# Designing a minibinder against SsrA-binding protein

A phenylalanine stands on a strand of the target, directly beside a lysine, offering a flat, greasy ring next to a positive charge. The target is SsrA-binding protein from Candidatus Nardonella dryophthoridicola, and its partner here is an 86-residue minibinder. All structures and binding effects below come from computation, not measurement.

Target sequence: MNKLYSKLIKNKNILYNYSIKYKIECGIVLKPWEVKSFVSGNINIKNSYIVVINKEIFLRNSIFNPINNNFLFVKNDDLTRDRKLLLRKNEIFKIYNDIKISNMVGIILSIYFKNKFIKVNLGISKGKKKVDIRNKIKERDWNIKKNRIYKSNKID

Starting binder: DDDDDEAAAAALEAEIDELERQINALVGGMAFYVEKEEGGGYVYYYDENDPDDDSPIRKRFDPETAEEIASLLEAYVLALIALYEQ

Modelled complex:
């Protein structure tokens, strides 16, 4: 992967629950105060997902927290508003078919500043696997415990 | 030292304010994305006179103006990153 990102926020541990069929890079519609929230790292994309409304693609349940004096003018509902994603027409058609017809799930992998704009990397997946979820939770808990032991035993 | 850091932050804030002004003067709102294509580009922005509208305006500009807006937006975001990134 080319490391030309000036600001990158990843959706941590998302691949633990999903097998990504394909990825698409797209733009995102942000208000001026939301841009400031992004560059300061005051966003939460952990539980966000893709919805299709009237053949447009939106990022739902992303949280942008206002910074500085912006919190005086931002309504609570605006923190989690649906945010439109900017894609080419052929990409919208493909995602629409996969989500609405093939019952696939769209998730956000990362949001970053690249090539002059704030962009989003989307992952399209067939959904979570019930068996894999239980096993992955056990492995995650074990890995967290191992990492804490490793850190407490001092560093390589 | 502390005085130099305060002057640098003030300079970045002044640059950010000036970039916002220049973008608004060209677009009629605060742009956040430019979609380039042959023969011009589409700029996405919010109307400064209707700040509660969640639907951005999409407006076509000629190639030179679209590139100028894109360059100003890049400078604006980079200045914000410099001001807030640690």

That phenylalanine is target F117. The binder meets it with strand 1 and helix 2, and the helix continues past target F113 and V39, while strand 2 and the loops face target V29 through P32. Each round makes substitutions in the binder and compares the result with the reference, the best design so far.

## Helix 2 and its surroundings

Round 1 tests A70L in helix 2, where alanine only grazes target K116 and F117. If we introduce it, we see roughly steady predicted binding, and the reference stays. Leucine rests against both residues, and binder E74 gains a salt bridge to target K116. However, binder Y33 loses target G27 and binder V34 loses target F117, so gains and losses may cancel.

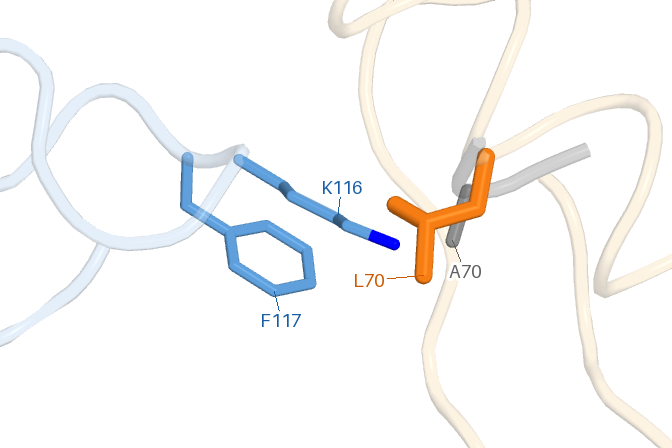
A70L beside target K116 and F117, with the old side chain gray, the new one orange and target residues blue. These views use one predicted model apiece and draw its polar contacts as dashes; the text goes by what most predictions agree on, which may be fewer bonds.

Round 2 makes L80K, replacing a helix 2 leucine that lies against target K36 and V39. The variant's affinity is predicted to sink far below the reference. No reliable pose emerges, plausibly because a positive charge now faces a valine and another lysine.

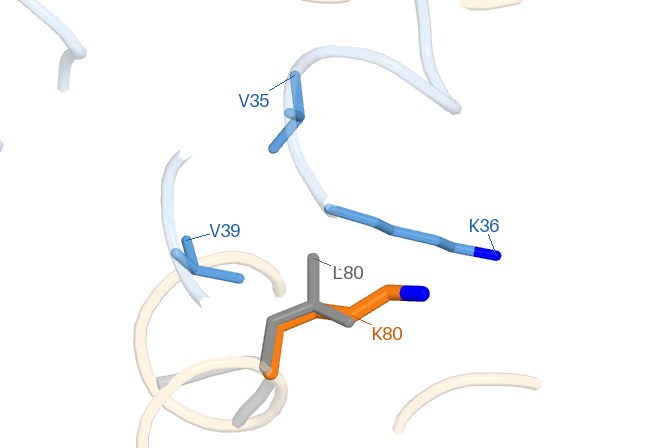
L80K laid onto the earlier pose, near target V35, K36 and V39.

Round 3 evaluates E20D/Y33F/D52F. In helix 1, E20 forms a salt bridge with target K36; on strand 1, Y33 covers target G27, L86 and F117; loop residue D52 brushes target K75. The result is a looser binder in the prediction. The shorter D20 loses its bridge, F33 loses target G27, and F52 finds target F73. Either loss could matter.

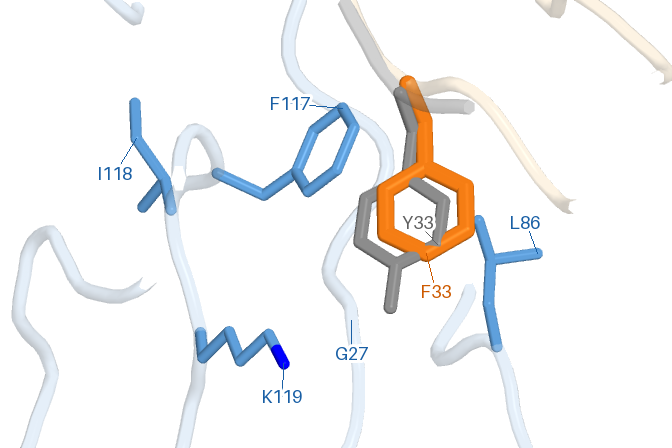
Y33F with target G27, L86 and F117.

Round 4 tries Y84D in helix 2, where tyrosine contacts target V39, S40 and I67 and hydrogen-bonds to target N68. With it we see tighter predicted binding, and this becomes the reference. Aspartate keeps target V39 and S40 and forms a salt bridge with target K7. Pairing with that lysine apparently outweighs the ring's lost contacts.

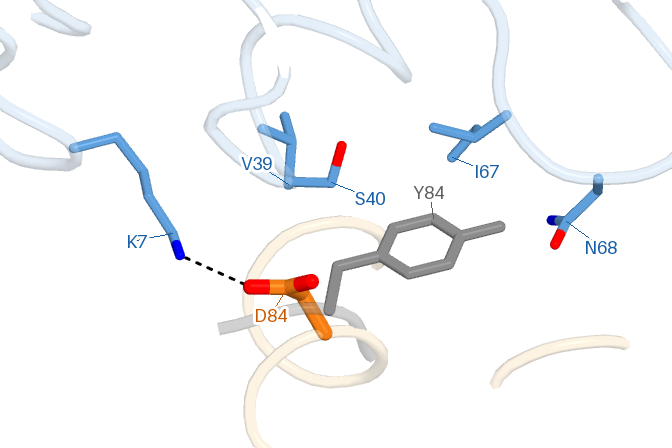
Y84D among target K7, V39, S40, I67 and N68.

Round 5 makes V77K, changing the helix 2 valine that touches target F113. Predicted affinity drops far below the reference, and the complex cannot be placed with confidence. A long, charged side chain probably fits poorly in this largely nonpolar spot.

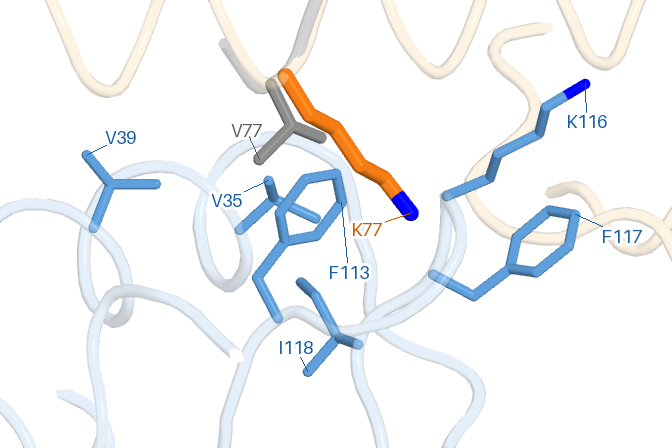
V77K laid onto the earlier pose, near target V35, V39 and F113.

## The strands and loops

Round 6 evaluates Y33R/D53E/V77A. Y33 lies over target G27, L86 and F117, loop residue D53 skims target K31, and V77 meets target F113. The variant is modelled as a far looser binder, with no dependable pose. Two nonpolar contacts are altered at once, so neither can be singled out.

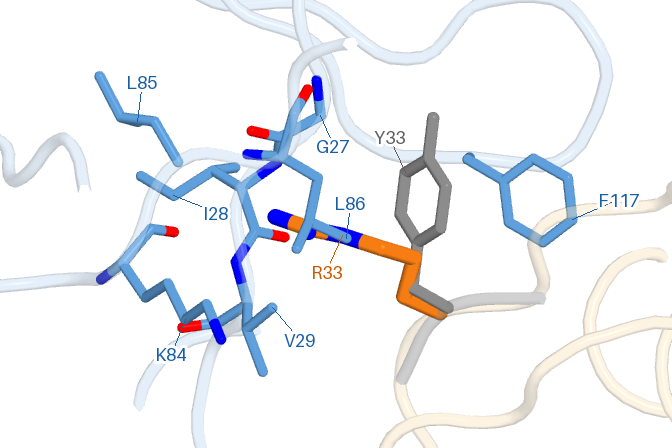
Y33R laid onto the earlier pose, near target G27, L86 and F117.

Round 7 pairs M30Q/Y44K. Loop residue M30 leans on target P32, and Y44 of strand 2 on target V29 and L86. Introducing them gives much looser predicted binding and no trustworthy pose. Both put polar groups against hydrophobic surface, a likely shared cost.

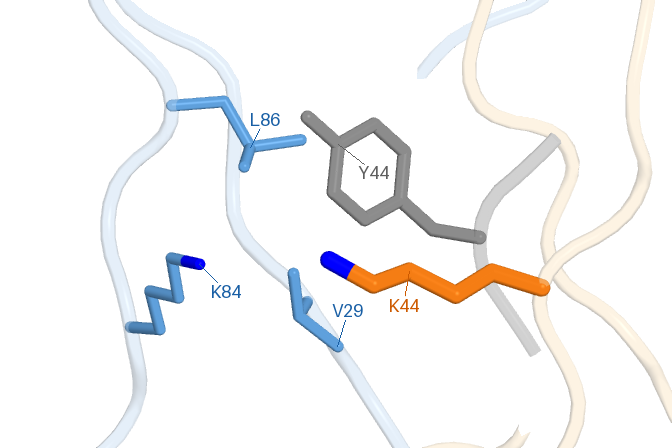
Y44K with target V29, K84 and L86.

Round 8 tests F32D/D53S. On strand 1, F32 contacts target L30, K31 and P32, while D53 scarcely reaches target K31. Predicted affinity rises above the reference, and both substitutions are carried forward. D32 sits against target V29 and L30 and hydrogen-bonds to the latter's backbone. S53 makes a backbone hydrogen bond to target K31, and binder A70 settles against target F117. The new hydrogen bonds may explain the gain, though the substitutions cannot be credited separately.

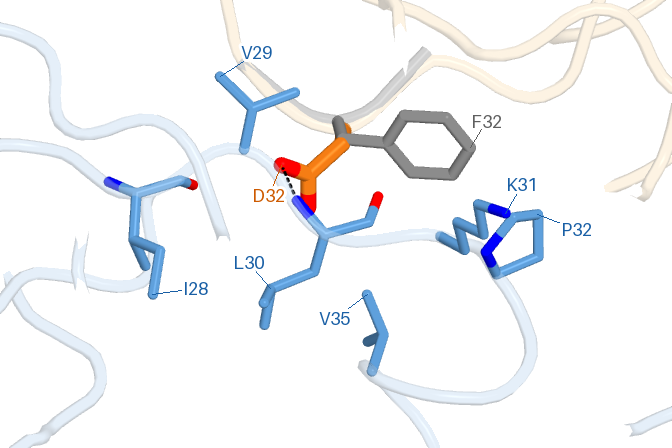
F32D beside target V29, L30, K31 and P32.

Round 9 evaluates Y46F/L78F/D84E. Loop residue Y46 spans target V29, L30 and K31, hydrogen-bonding to target R81 and the V29 backbone. In helix 2, L78 touches target F113, and D84 bridges to target K7. The result is predicted to bind more loosely. F46 loses its hydrogen bonds, F78 keeps target F113, and E84 retains only target S40. Hydrogen bonds gained from binder Y33 to target K119 and binder S71 to target K116 apparently do not compensate.

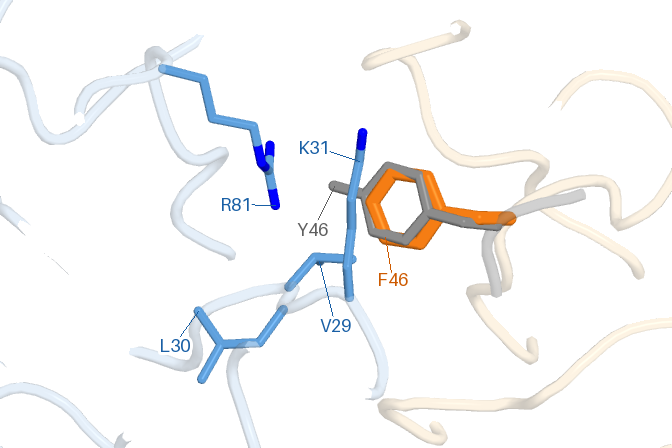
Y46F with target V29, L30, K31 and R81.

## Between helix 2 and the sheet

Round 10 makes E74F/Y76L/V77I, all in helix 2. E74 lies along target K116, Y76 grazes target K36, and V77 contacts target F113. With these we see far looser predicted binding. The pose is too uncertain to interpret, although added bulk at 74 and 77 could crowd the interface.

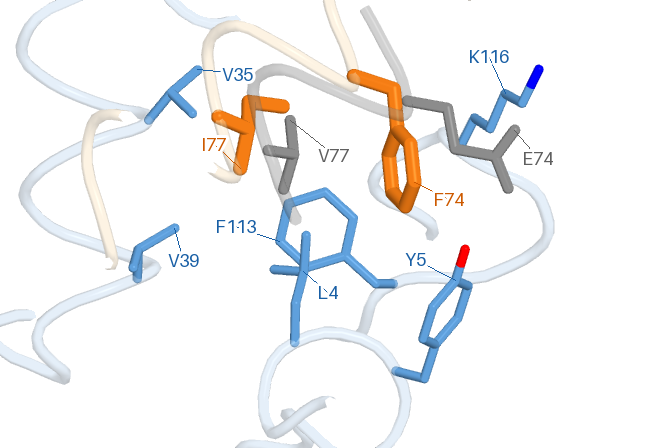
E74F and V77I near target V35, V39, F113 and K116.

Round 11 tries D32S/Y46W/Y76R. D32 and Y46 hydrogen-bond to the target's V29–L30 backbone, Y46 also to target R81, and Y76 just reaches target K36. Predicted affinity stays about level, so the reference stands. S32 keeps its hydrogen bond, while W46 keeps only the packing. R76 bonds to the backbone of target P32 but approaches the like charge of target K36, and binder D54 loses its bridge to target K31. These effects may offset one another.

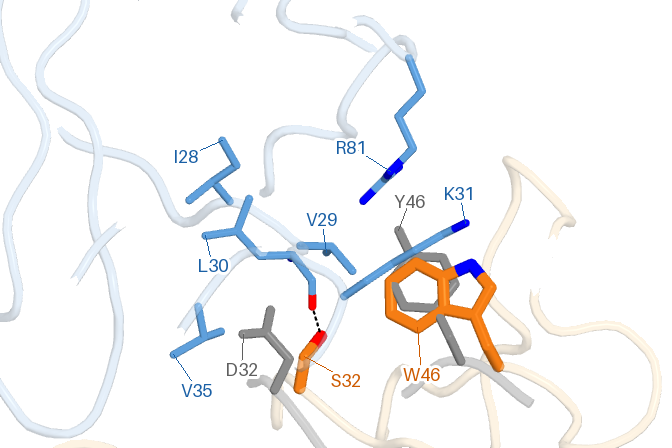
Y46W and D32S around target V29, L30, K31 and R81.

Round 12 evaluates Y33R alone, replacing the ring over target G27, L86 and F117. The computed result is a far looser binder with no credible pose. This substitution could by itself account for round 6, and it suggests the patch needs an uncharged, ring-like cover.

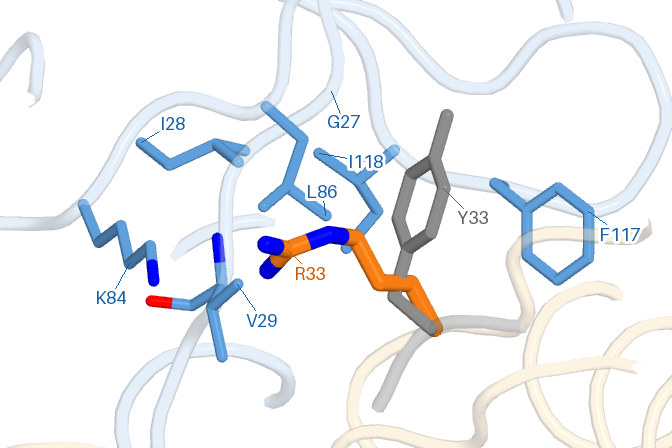
Y33R laid onto the earlier pose, near target G27, V29, L86 and F117.

Round 13 makes G28P at a loop glycine with no lasting target contact. Introducing it loosens predicted binding. Proline makes no steady contact either, but binder S53 loses its bond to target K31 and binder A70 leaves target F117, while binder Y33 gains target K119 and binder P56 gains target K84. Proline's restricted backbone may reshape the loop and shift the interface indirectly.

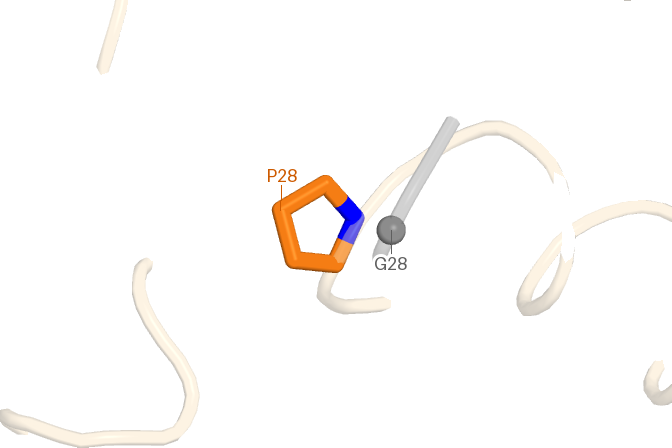
G28P, with no target residue close enough to draw.

## Helix 2 and the flanking loops

Round 14 tests L80I/D84L. L80 rests on target K36 and V39, and D84 pairs with target K7. Predicted affinity falls far below the reference. Both new residues keep the local packing, but the salt bridge disappears, along with the contacts of binder S53, D54 and L78 to target K31, R81 and F113, respectively. The missing bridge fits rounds 4 and 9, though isoleucine may contribute.

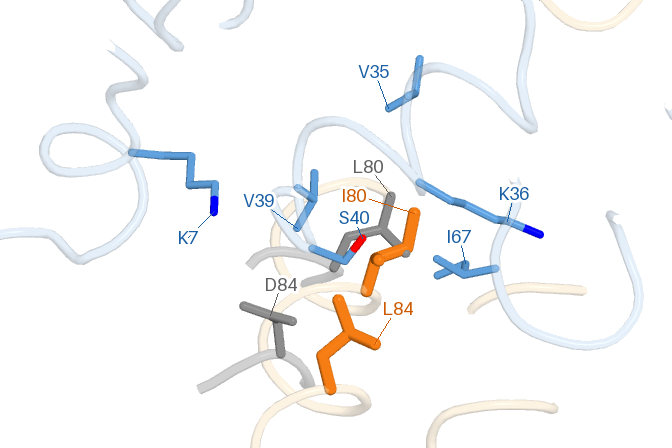
D84L and L80I with target K7, K36, V39 and S40.

Round 15 evaluates M30I/V77I, whose original residues touch target P32 and F113, respectively. The variant is predicted to be a much looser binder. Both contacts persist, and I77 also reaches target I118. Elsewhere, binder Y33 bonds to target K119, binder A70 loses target F117, and binder K36 nears target K116. These contacts do not readily explain so large a drop.

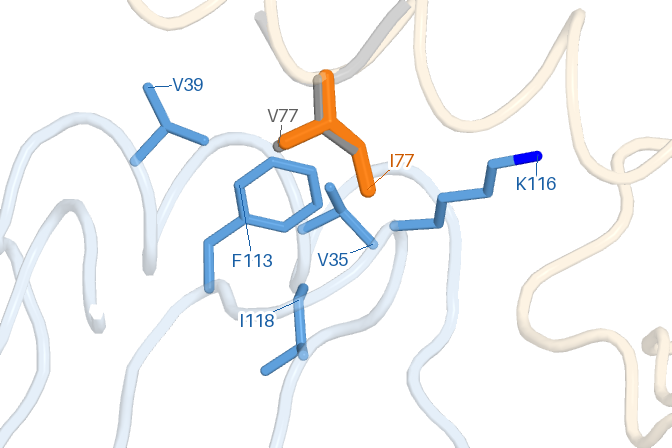
V77I near target V35, V39, F113 and I118.

Round 16 combines M30I/D54N/L73I. M30 meets target P32. Loop residue D54 bridges to target K31 and touches target R81, but lies near the like charge of target D78. In helix 2, L73 only brushes target F117. Together they give tighter predicted binding and a new reference. I30 keeps target P32, N54 keeps target R81 while shedding both bridge and repulsion, and I73 fits against target F117. Reduced repulsion or closer packing could be responsible. Since M30I is tolerated here, suspicion for round 15 shifts toward V77I.

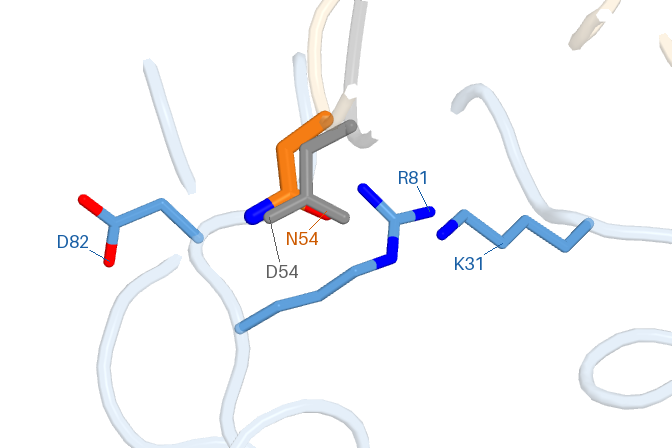
D54N with target K31, R81 and D82.

Round 17 makes K36F/S71D/V77I. The binder's own K36, on strand 1, sits near the like charge of target K116, which S71 of helix 2 grazes; V77 touches target F113. Predicted affinity sinks far below the reference, and no convincing pose forms. Any benefit from removing the repulsion may be masked by the other substitutions.

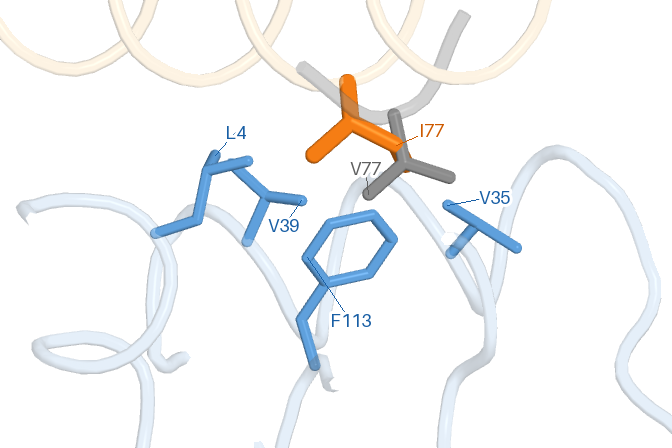
V77I among target L4, V35, V39 and F113.

Round 18 evaluates K59E/V77I. K59, on strand 3, has no steady target contact, while V77 meets target F113. The result is a far looser binder in the prediction, again without a reliable pose. V77I is never tested alone, but every variant carrying it fares very poorly, suggesting little room for an extra carbon.

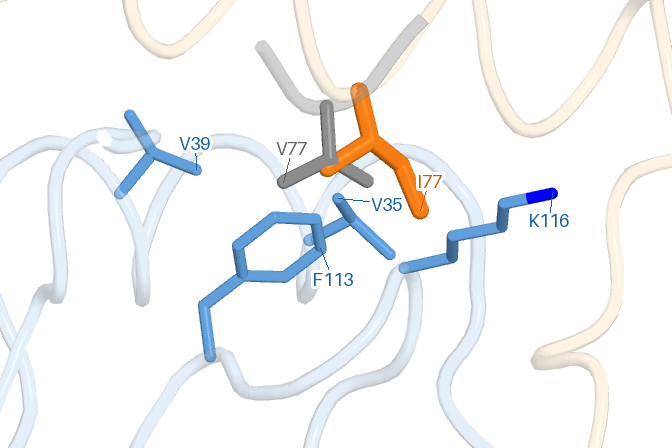
V77I beside target V35, V39, F113 and K116.

## What this target wants from a binder

The best design is the round 16 reference, carrying M30I/F32D/D53S/D54N/L73I/Y84D. It is predicted to bind far better than the start, with a confidently modelled interface.

Final binder: DDDDDEAAAAALEAEIDELERQINALVGGIADYVEKEEGGGYVYYYDENDPDSNSPIRKRFDPETAEEIASLIEAYVLALIALDEQ

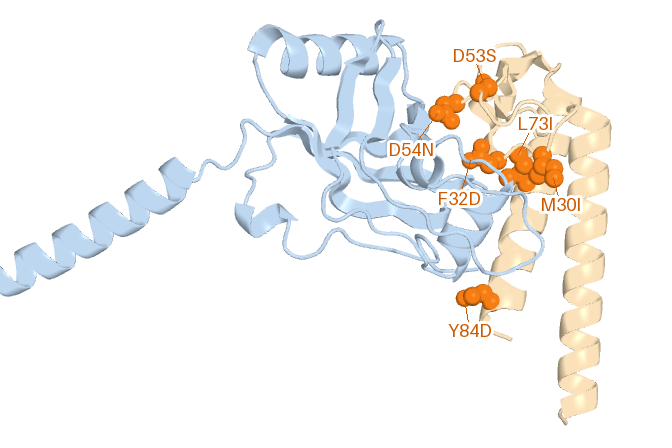
The final complex, with the target pale blue, the binder pale orange and side chains that differ from the start as orange spheres.

The predictions favor a closely fitted nonpolar center: binder Y33 over target L86 and F117, V77 against target F113, and L80 against target V39. Hydrophobic side chains also appear to suit binder positions 30, 44 and 73, while extra bulk at 70 brings no clear gain.

Around that center, they favor well-placed polar groups. Aspartate at binder position 84 pairs with target K7 and is the one improvement isolated by a single substitution. Less certainly, a small side chain at 32 suits the backbone of target L30, Y46 reaches target R81, and E20 pairs with target K36. S53 and N54 accompany gains, though only in combination.

The predictions argue against positive charges at binder positions 33, 77 and 80, against proline at 28 and, more tentatively, against even a slightly larger side chain at 77.